The target is an HNH endonuclease family protein from Streptosporangiaceae, possibly a single domain of it.

Target sequence: MRRNAACHPIKGVWYSPYDGKLLKSVKQVDVDHIVPLAYAWRSGAARWSQARRRAFANDLTRPELIVVSHSANIAKGGQGPQSWRPPRRSFWCRYATSWITVKYHYRLFVTRKEKAALLNMLRTCKR

Starting minibinder: MSDSNRILDPNMSEPMIFFRALEGDYKQLKAKKKRSDDEKDEMKELKRDMKKMAKKNSELKSLYKKLF

Co-folded model of the target and the binder:
Amino acid sequence: MRRNAACHPIKGVWYSPYDGKLLKSVKQVDVDHIVPLAYAWRSGAARWSQARRRAFANDLTRPELIVVSHSANIAKGGQGPQSWRPPRRSFWCRYATSWITVKYHYRLFVTRKEKAALLNMLRTCKR
Amino acid sequence: MSDSNRILDPNMSEPMIFFRALEGDYKQLKAKKKRSDDEKDEMKELKRDMKKMAKKNSELKSLYKKLF
Repeated sequence: MRRNAACHPIKGVWYSPYDGKLLKSVKQVDVDHIVPLAYAWRSGAARWSQARRRAFANDLTRPELIVVSHSANIAKGGQGPQSWRPPRRSFWCRYATSWITVKYHYRLFVTRKEKAALLNMLRTCKR
Repeated sequence: MSDSNRILDPNMSEPMIFFRALEGDYKQLKAKKKRSDDEKDEMKELKRDMKKMAKKNSELKSLYKKLF
């Protein structure tokens, strides 16, 4: 979502980077955790303090939170990149780098299948 | 359905936020017509983790009992 200096949405529409949809209602928009909460739990967050898990869930500094279409968010659910990726291929580089940035910062485990999917998506990044 | 992937409820406690996320993933896997061995193992792990959370929190214990 693009913001102006007054913190109002531009012209009452939202653009979903996951699927490229233009959304005209707040009911069609979700805030998604790029690394899903349940996925993080299984990757090591279960062992964190409550304060660290809350910081993860509400992190505005790392690229964990993103505004997307409700339909794409539901399709994603709690899946990792080996099972689901944004349908919009032009977003793959940003999605993969965001995923990696978040997991690196929080020292979360990356499985072999997860890594393979991330590397595949990173091939779409420009040098 | 992972409600944690929607707009966050500002009144929801951290233990509830994560429990609802695990519950959502469990329900999504359970609703599948067929599940891989990896998915069956994931469901077992989700249930085990939700049970551990429920032991530490009476509100979650009630939710766990309703789910299982």

All structures here are predicted, and every verdict on binding is computed from their interfaces rather than measured.

The first variant is F18R. In the binder's first helix, F18 rests against target L37, W41 and R53. As long as F18R is included, the binder is predicted to fall far short of the starting design. No reliable bound arrangement emerges, probably because a charged group suits this largely nonpolar patch poorly.

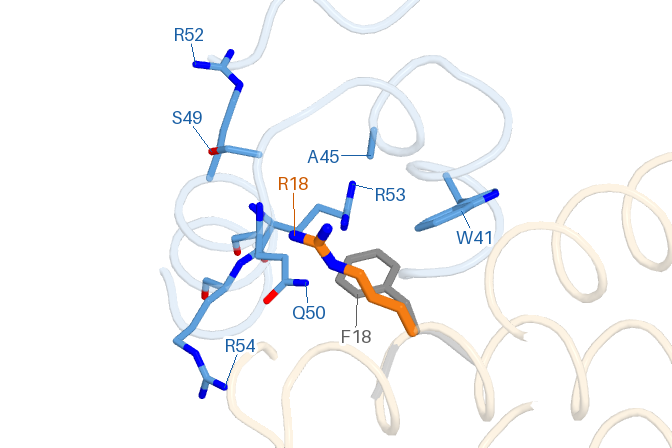
F18R overlaid on the earlier pose near target W41 and R53, with the old side chain gray, the new one orange and target residues blue. These views use one predicted model apiece and draw its polar contacts as dashes; only those that persist from model to model count as bonds in the text.

L22D changes a leucine one helical turn along, which lies against target A38 and W41. It appears to impair predicted binding severely. The model again finds no convincing placement, and burying a carboxylate against these nonpolar residues is the likely cost.

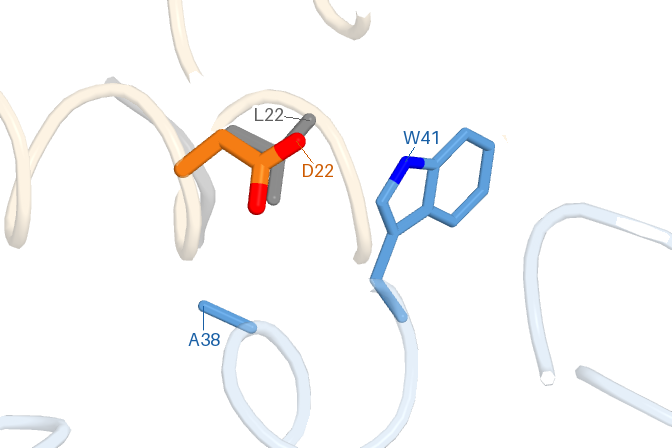
L22D overlaid on the earlier pose, with target A38 and W41.

L22M replaces the same leucine against target A38 and W41. Adding it should make binding tighter in the model, and this variant becomes the current lead. Methionine keeps both contacts, and its flexible, nonpolar chain may fit them more comfortably. Binder Q28 and E45 also gain contact with target I74 and R42, respectively, while binder D25 loosens from target A38.

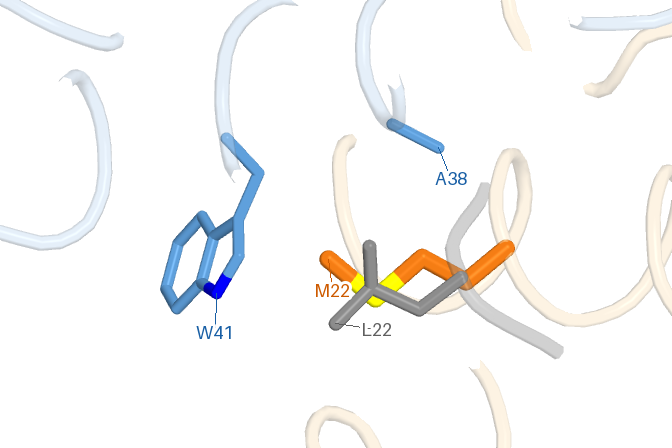
L22M with target A38 and W41.

D38T sits in the binder's second helix, where the aspartate has no consistent partner in the current lead. With it, the binder is expected to underperform. Threonine only grazes target S83, so the contacts leave the loss unexplained.

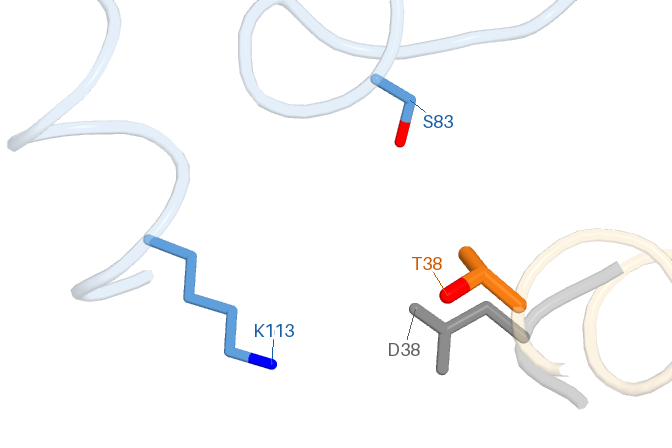
D38T with target S83 and K113.

F18L alters the ring that meets target L37, W41 and R53. It appears to weaken computed binding greatly. The binder settles differently, with leucine against target N58 and L60. A smaller, nonaromatic side chain seems insufficient to hold the original site.

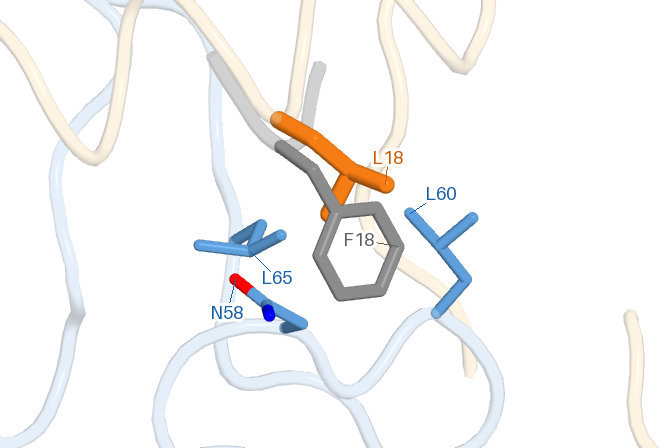
F18L with target N58, L60 and L65, the old binder overlaid on the new pose.

F18W enlarges that ring against target L37, W41 and R53. It should tighten predicted binding, and it joins the current lead. Tryptophan keeps these neighbors, reaches target A40, A45 and F56, and hydrogen bonds to the backbone of target R53. The site seems to favor a large aromatic that fills it.

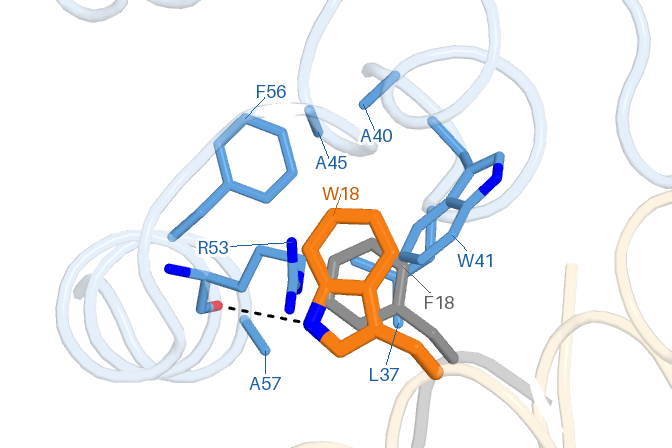
F18W among target L37, A40, W41, A45, R53 and F56.

D25R reverses a charge in the first helix, where aspartate brushes target A38, G77 and G78. With it, the binder is predicted to outbind the current lead, so the change is kept. Arginine lies against target A38 and G78, while binder Q28 gains a hydrogen bond to the target's G78 backbone and binder D49 gains one to target W41. Greater reach, or removal of the negative charge, may seat the helix better.

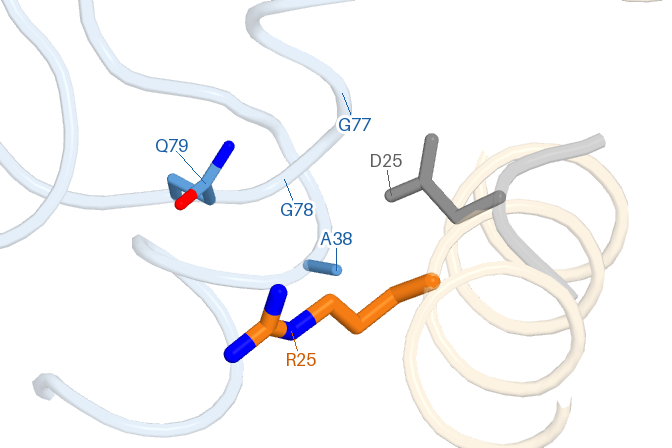
D25R with target A38, G77, G78 and Q79.

S13D changes a loop serine just before the first helix, in light contact with target R54. It appears to impair modelled binding. Aspartate finds no lasting partner, and it may disturb the start of the helix.

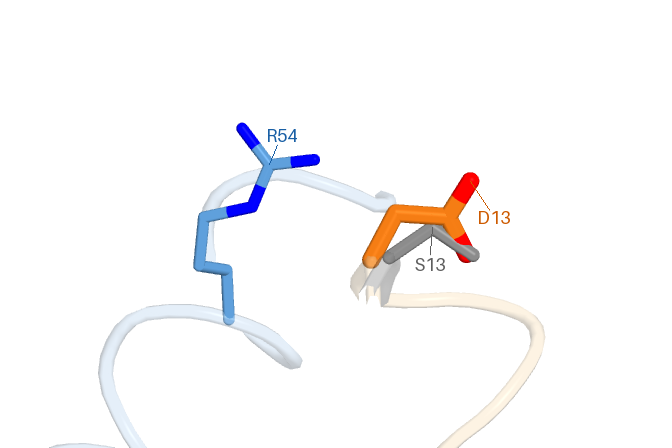
S13D with target R54.

S13E puts a longer acid in place of that serine beside target R54. Adding it should make binding much weaker, by prediction. Yet glutamate forms a salt bridge with target R54, and binder I17 gains contact with target L37 and A57. These gains do not explain the result, though both acids fare worse than serine.

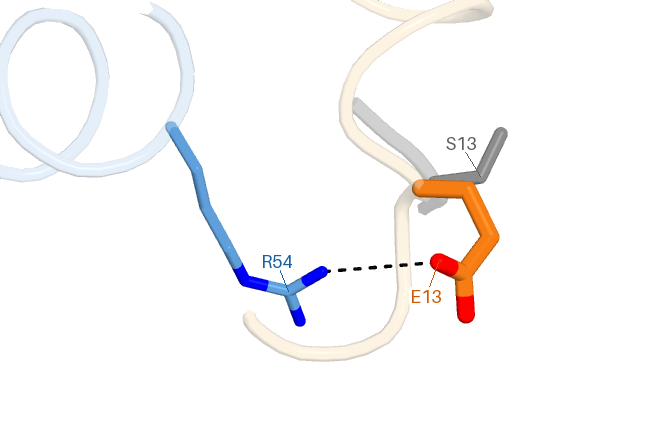
S13E with target R54.

M1W, L8K and M22Y come together. In the binder's opening loop, M1 has no regular contact and L8 touches target V31, while helical M22 rests on target W41. With all three, the binder is expected to trail the current lead by far. No dependable complex is predicted. Lost nonpolar contact at 8 or crowding at 22 is plausible, but no single change can be blamed.

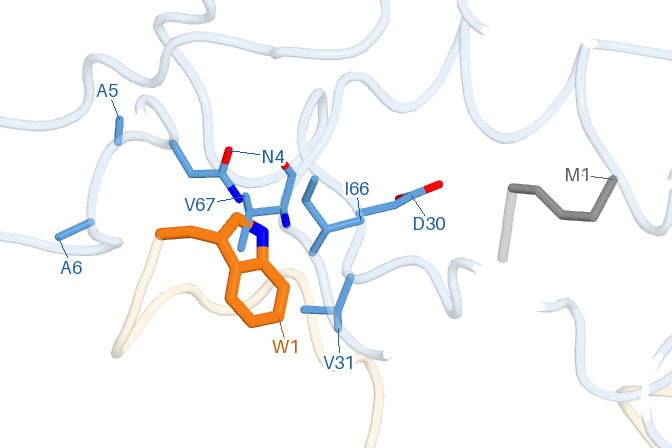
M1W overlaid on the earlier pose near target D30, V31, I66 and V67.

S2L alters a serine near the binder's N-terminus that makes no stable contact. It appears to have essentially no effect on predicted binding and is not kept. Leucine likewise finds no partner, although binder L8 gains contact with target L65.

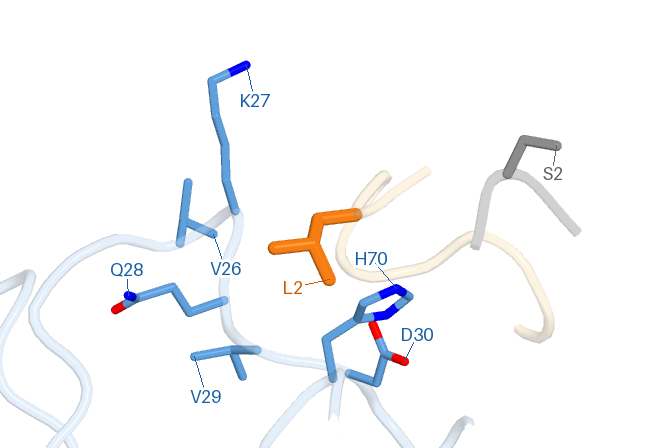
S2L near target K27, Q28, D30 and H70, the old binder overlaid on the new pose.

E45Y replaces a second-helix glutamate that forms a salt bridge with target R42. It should weaken computed binding. Tyrosine makes no persistent contact, so the charge pair seems to go uncompensated.

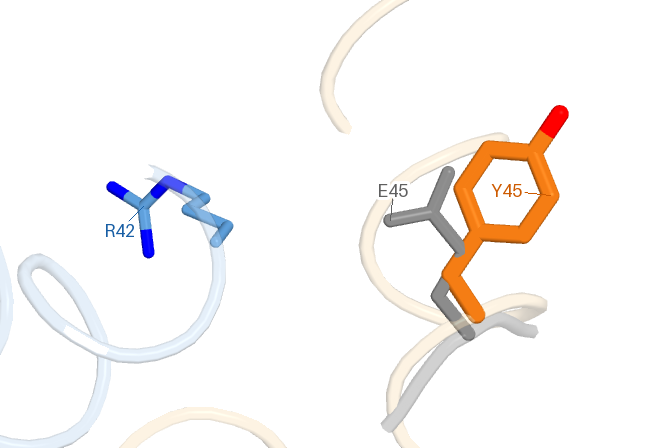
E45Y with target R42.

E45V swaps the same partner of target R42 for a small nonpolar residue. As long as it is included, the binder is predicted to underperform the current lead. Valine also stays clear of the target, and although binder E14 gains a hydrogen bond to target Q50, the acid at 45 seems to matter more.

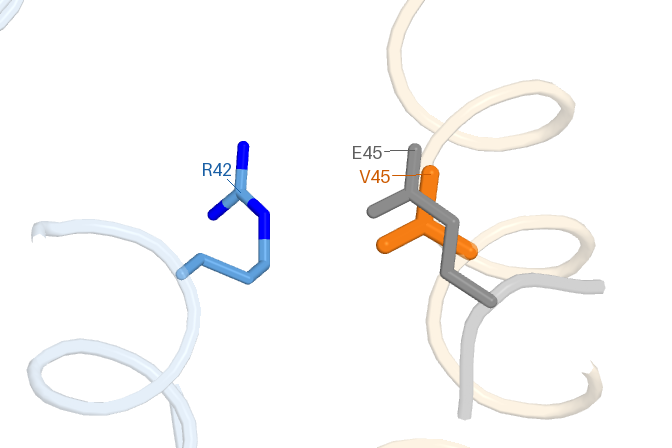
E45V with target R42.

R25E changes the arginine lying against target A38 and G78. It appears to impair modelled binding sharply. Glutamate keeps only the G78 contact, and the hydrogen bonds from binder Q28 and D49 disappear. Since aspartate also trails arginine, negative charge probably suits this position poorly.

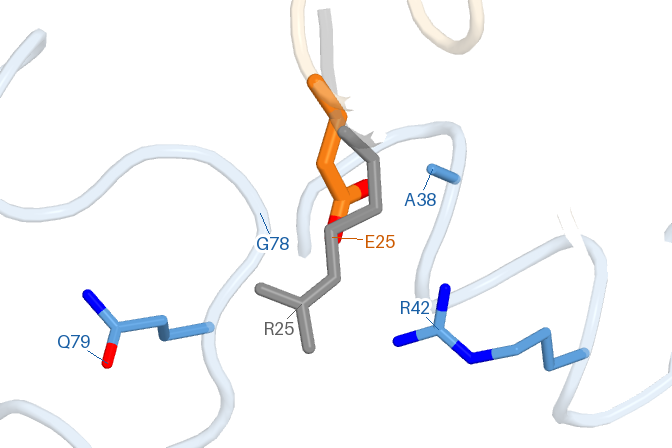
R25E with target A38, R42, G78 and Q79.

E42N neutralizes a second-helix glutamate that leans on target R42 and pairs with its charge. It should make little difference to predicted binding, and the current lead stands. Asparagine still touches target R42, while binder R6 gains a salt bridge with target D30 and a hydrogen bond to target H70. The lost charge pair may be dispensable, or offset by these gains.

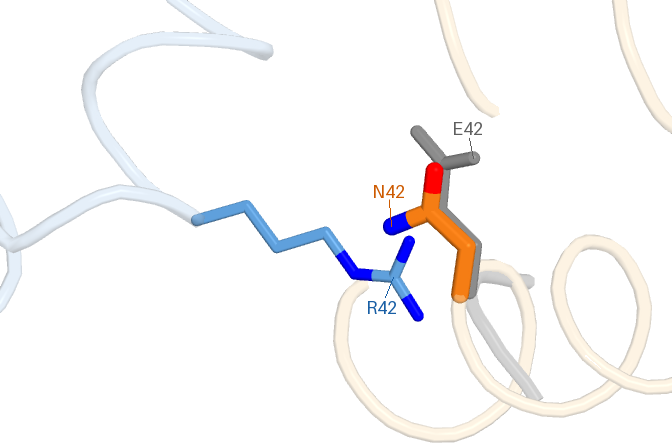
E42N with target R42.

M12A, A21G and N57Y come together. Binder loop residue M12 hydrogen bonds through its backbone to target R54, helical A21 touches target L37, and N57, in a loop after the second helix, has no regular partner. With all three, the binder is predicted to outbind the current lead and takes its place. A12 only grazes target R54, and G21 skims target L37 and A38. Binder Y57 and E14 both gain hydrogen bonds to target Q50, and binder Q28 meets target G77. These additions may explain the gain, but no change is isolated.

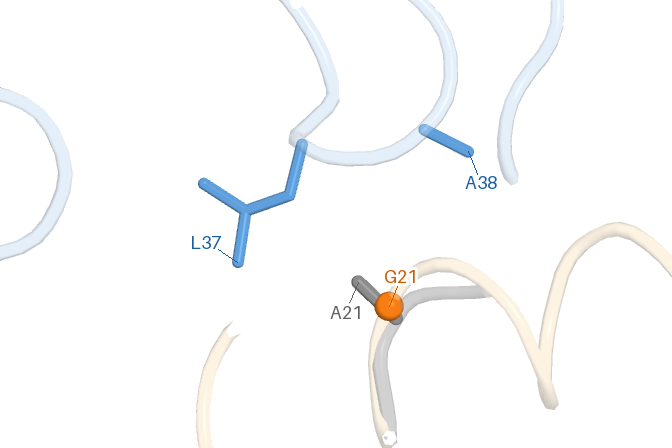
A21G with target L37 and A38.

I17R replaces a first-helix isoleucine that lightly touches target L37, A57 and N58. It appears to impair computed binding. Arginine hydrogen bonds to target N58 and the backbone of target A57, but binder Q28 leaves target G77 and binder D38 loses the salt bridge it has by now formed with target R42. The local gain may come at the cost of fit elsewhere.

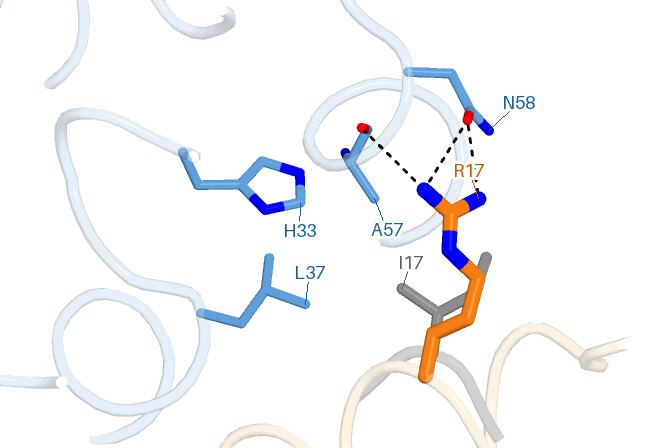
I17R with target H33, L37, A57 and N58.

D49L changes a second-helix aspartate that rests against target W41 and hydrogen bonds to it. Adding it should make predicted binding far weaker. Leucine still touches the ring but cannot accept the bond. Binder M53 also leaves target W41, and binder D38 and E45 lose their salt bridges with target R42, suggesting that the aspartate positions the whole helix.

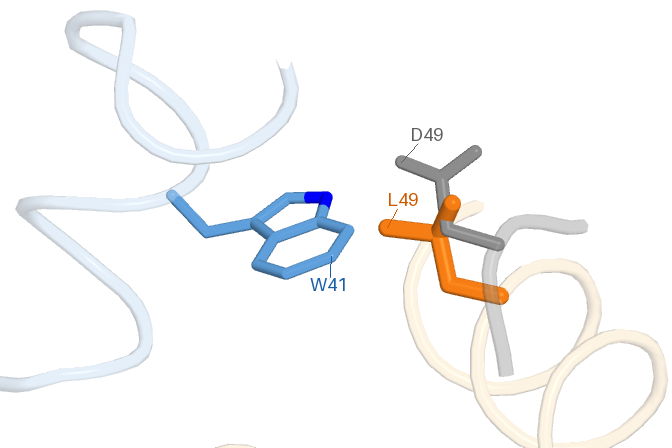
D49L with target W41.

The best design overall carries M12A, F18W, A21G, L22M, D25R and N57Y. It is predicted to bind far better than the starting design, with a confidently modelled interface.

Final sequence: MSDSNRILDPNASEPMIWFRGMEGRYKQLKAKKKRSDDEKDEMKELKRDMKKMAKKYSELKSLYKKLF

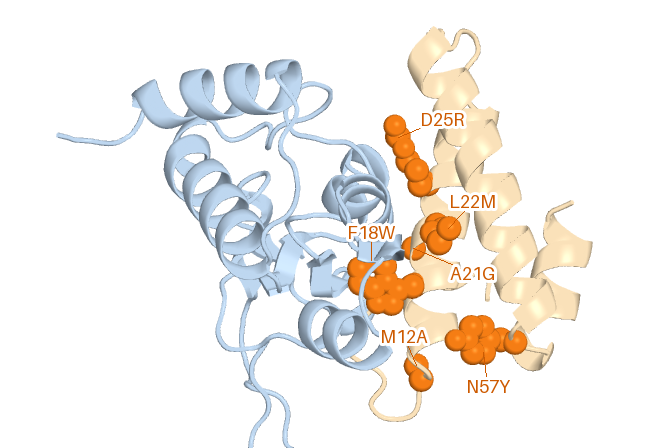
The final complex, with the target pale blue, the binder pale orange and side chains that differ from the start as orange spheres.

The predictions favor a binder built around target W41. Position 18 wants a large aromatic, best tryptophan, with flexible, nonpolar methionine at 22 and a hydrogen-bonding aspartate at 49. Binder M53 adds further contact with the same ring. Arginine is preferred at 25, against target A38 and G78, and glutamate at 45, facing target R42. Aspartate at 38 is favored over threonine, while 42 tolerates asparagine.

Around this core, binder E14 pairs with target R53 and joins binder Y57 in bonding to target Q50, while binder R6 and Q28 hydrogen bond to target backbone, though their individual worth is untested. The predictions disfavor arginine or leucine at 18, acids at 13, 22 and 25, arginine at 17, and loss of the acid at 45 or 49. A new salt bridge or hydrogen bond alone does not guarantee better predicted binding.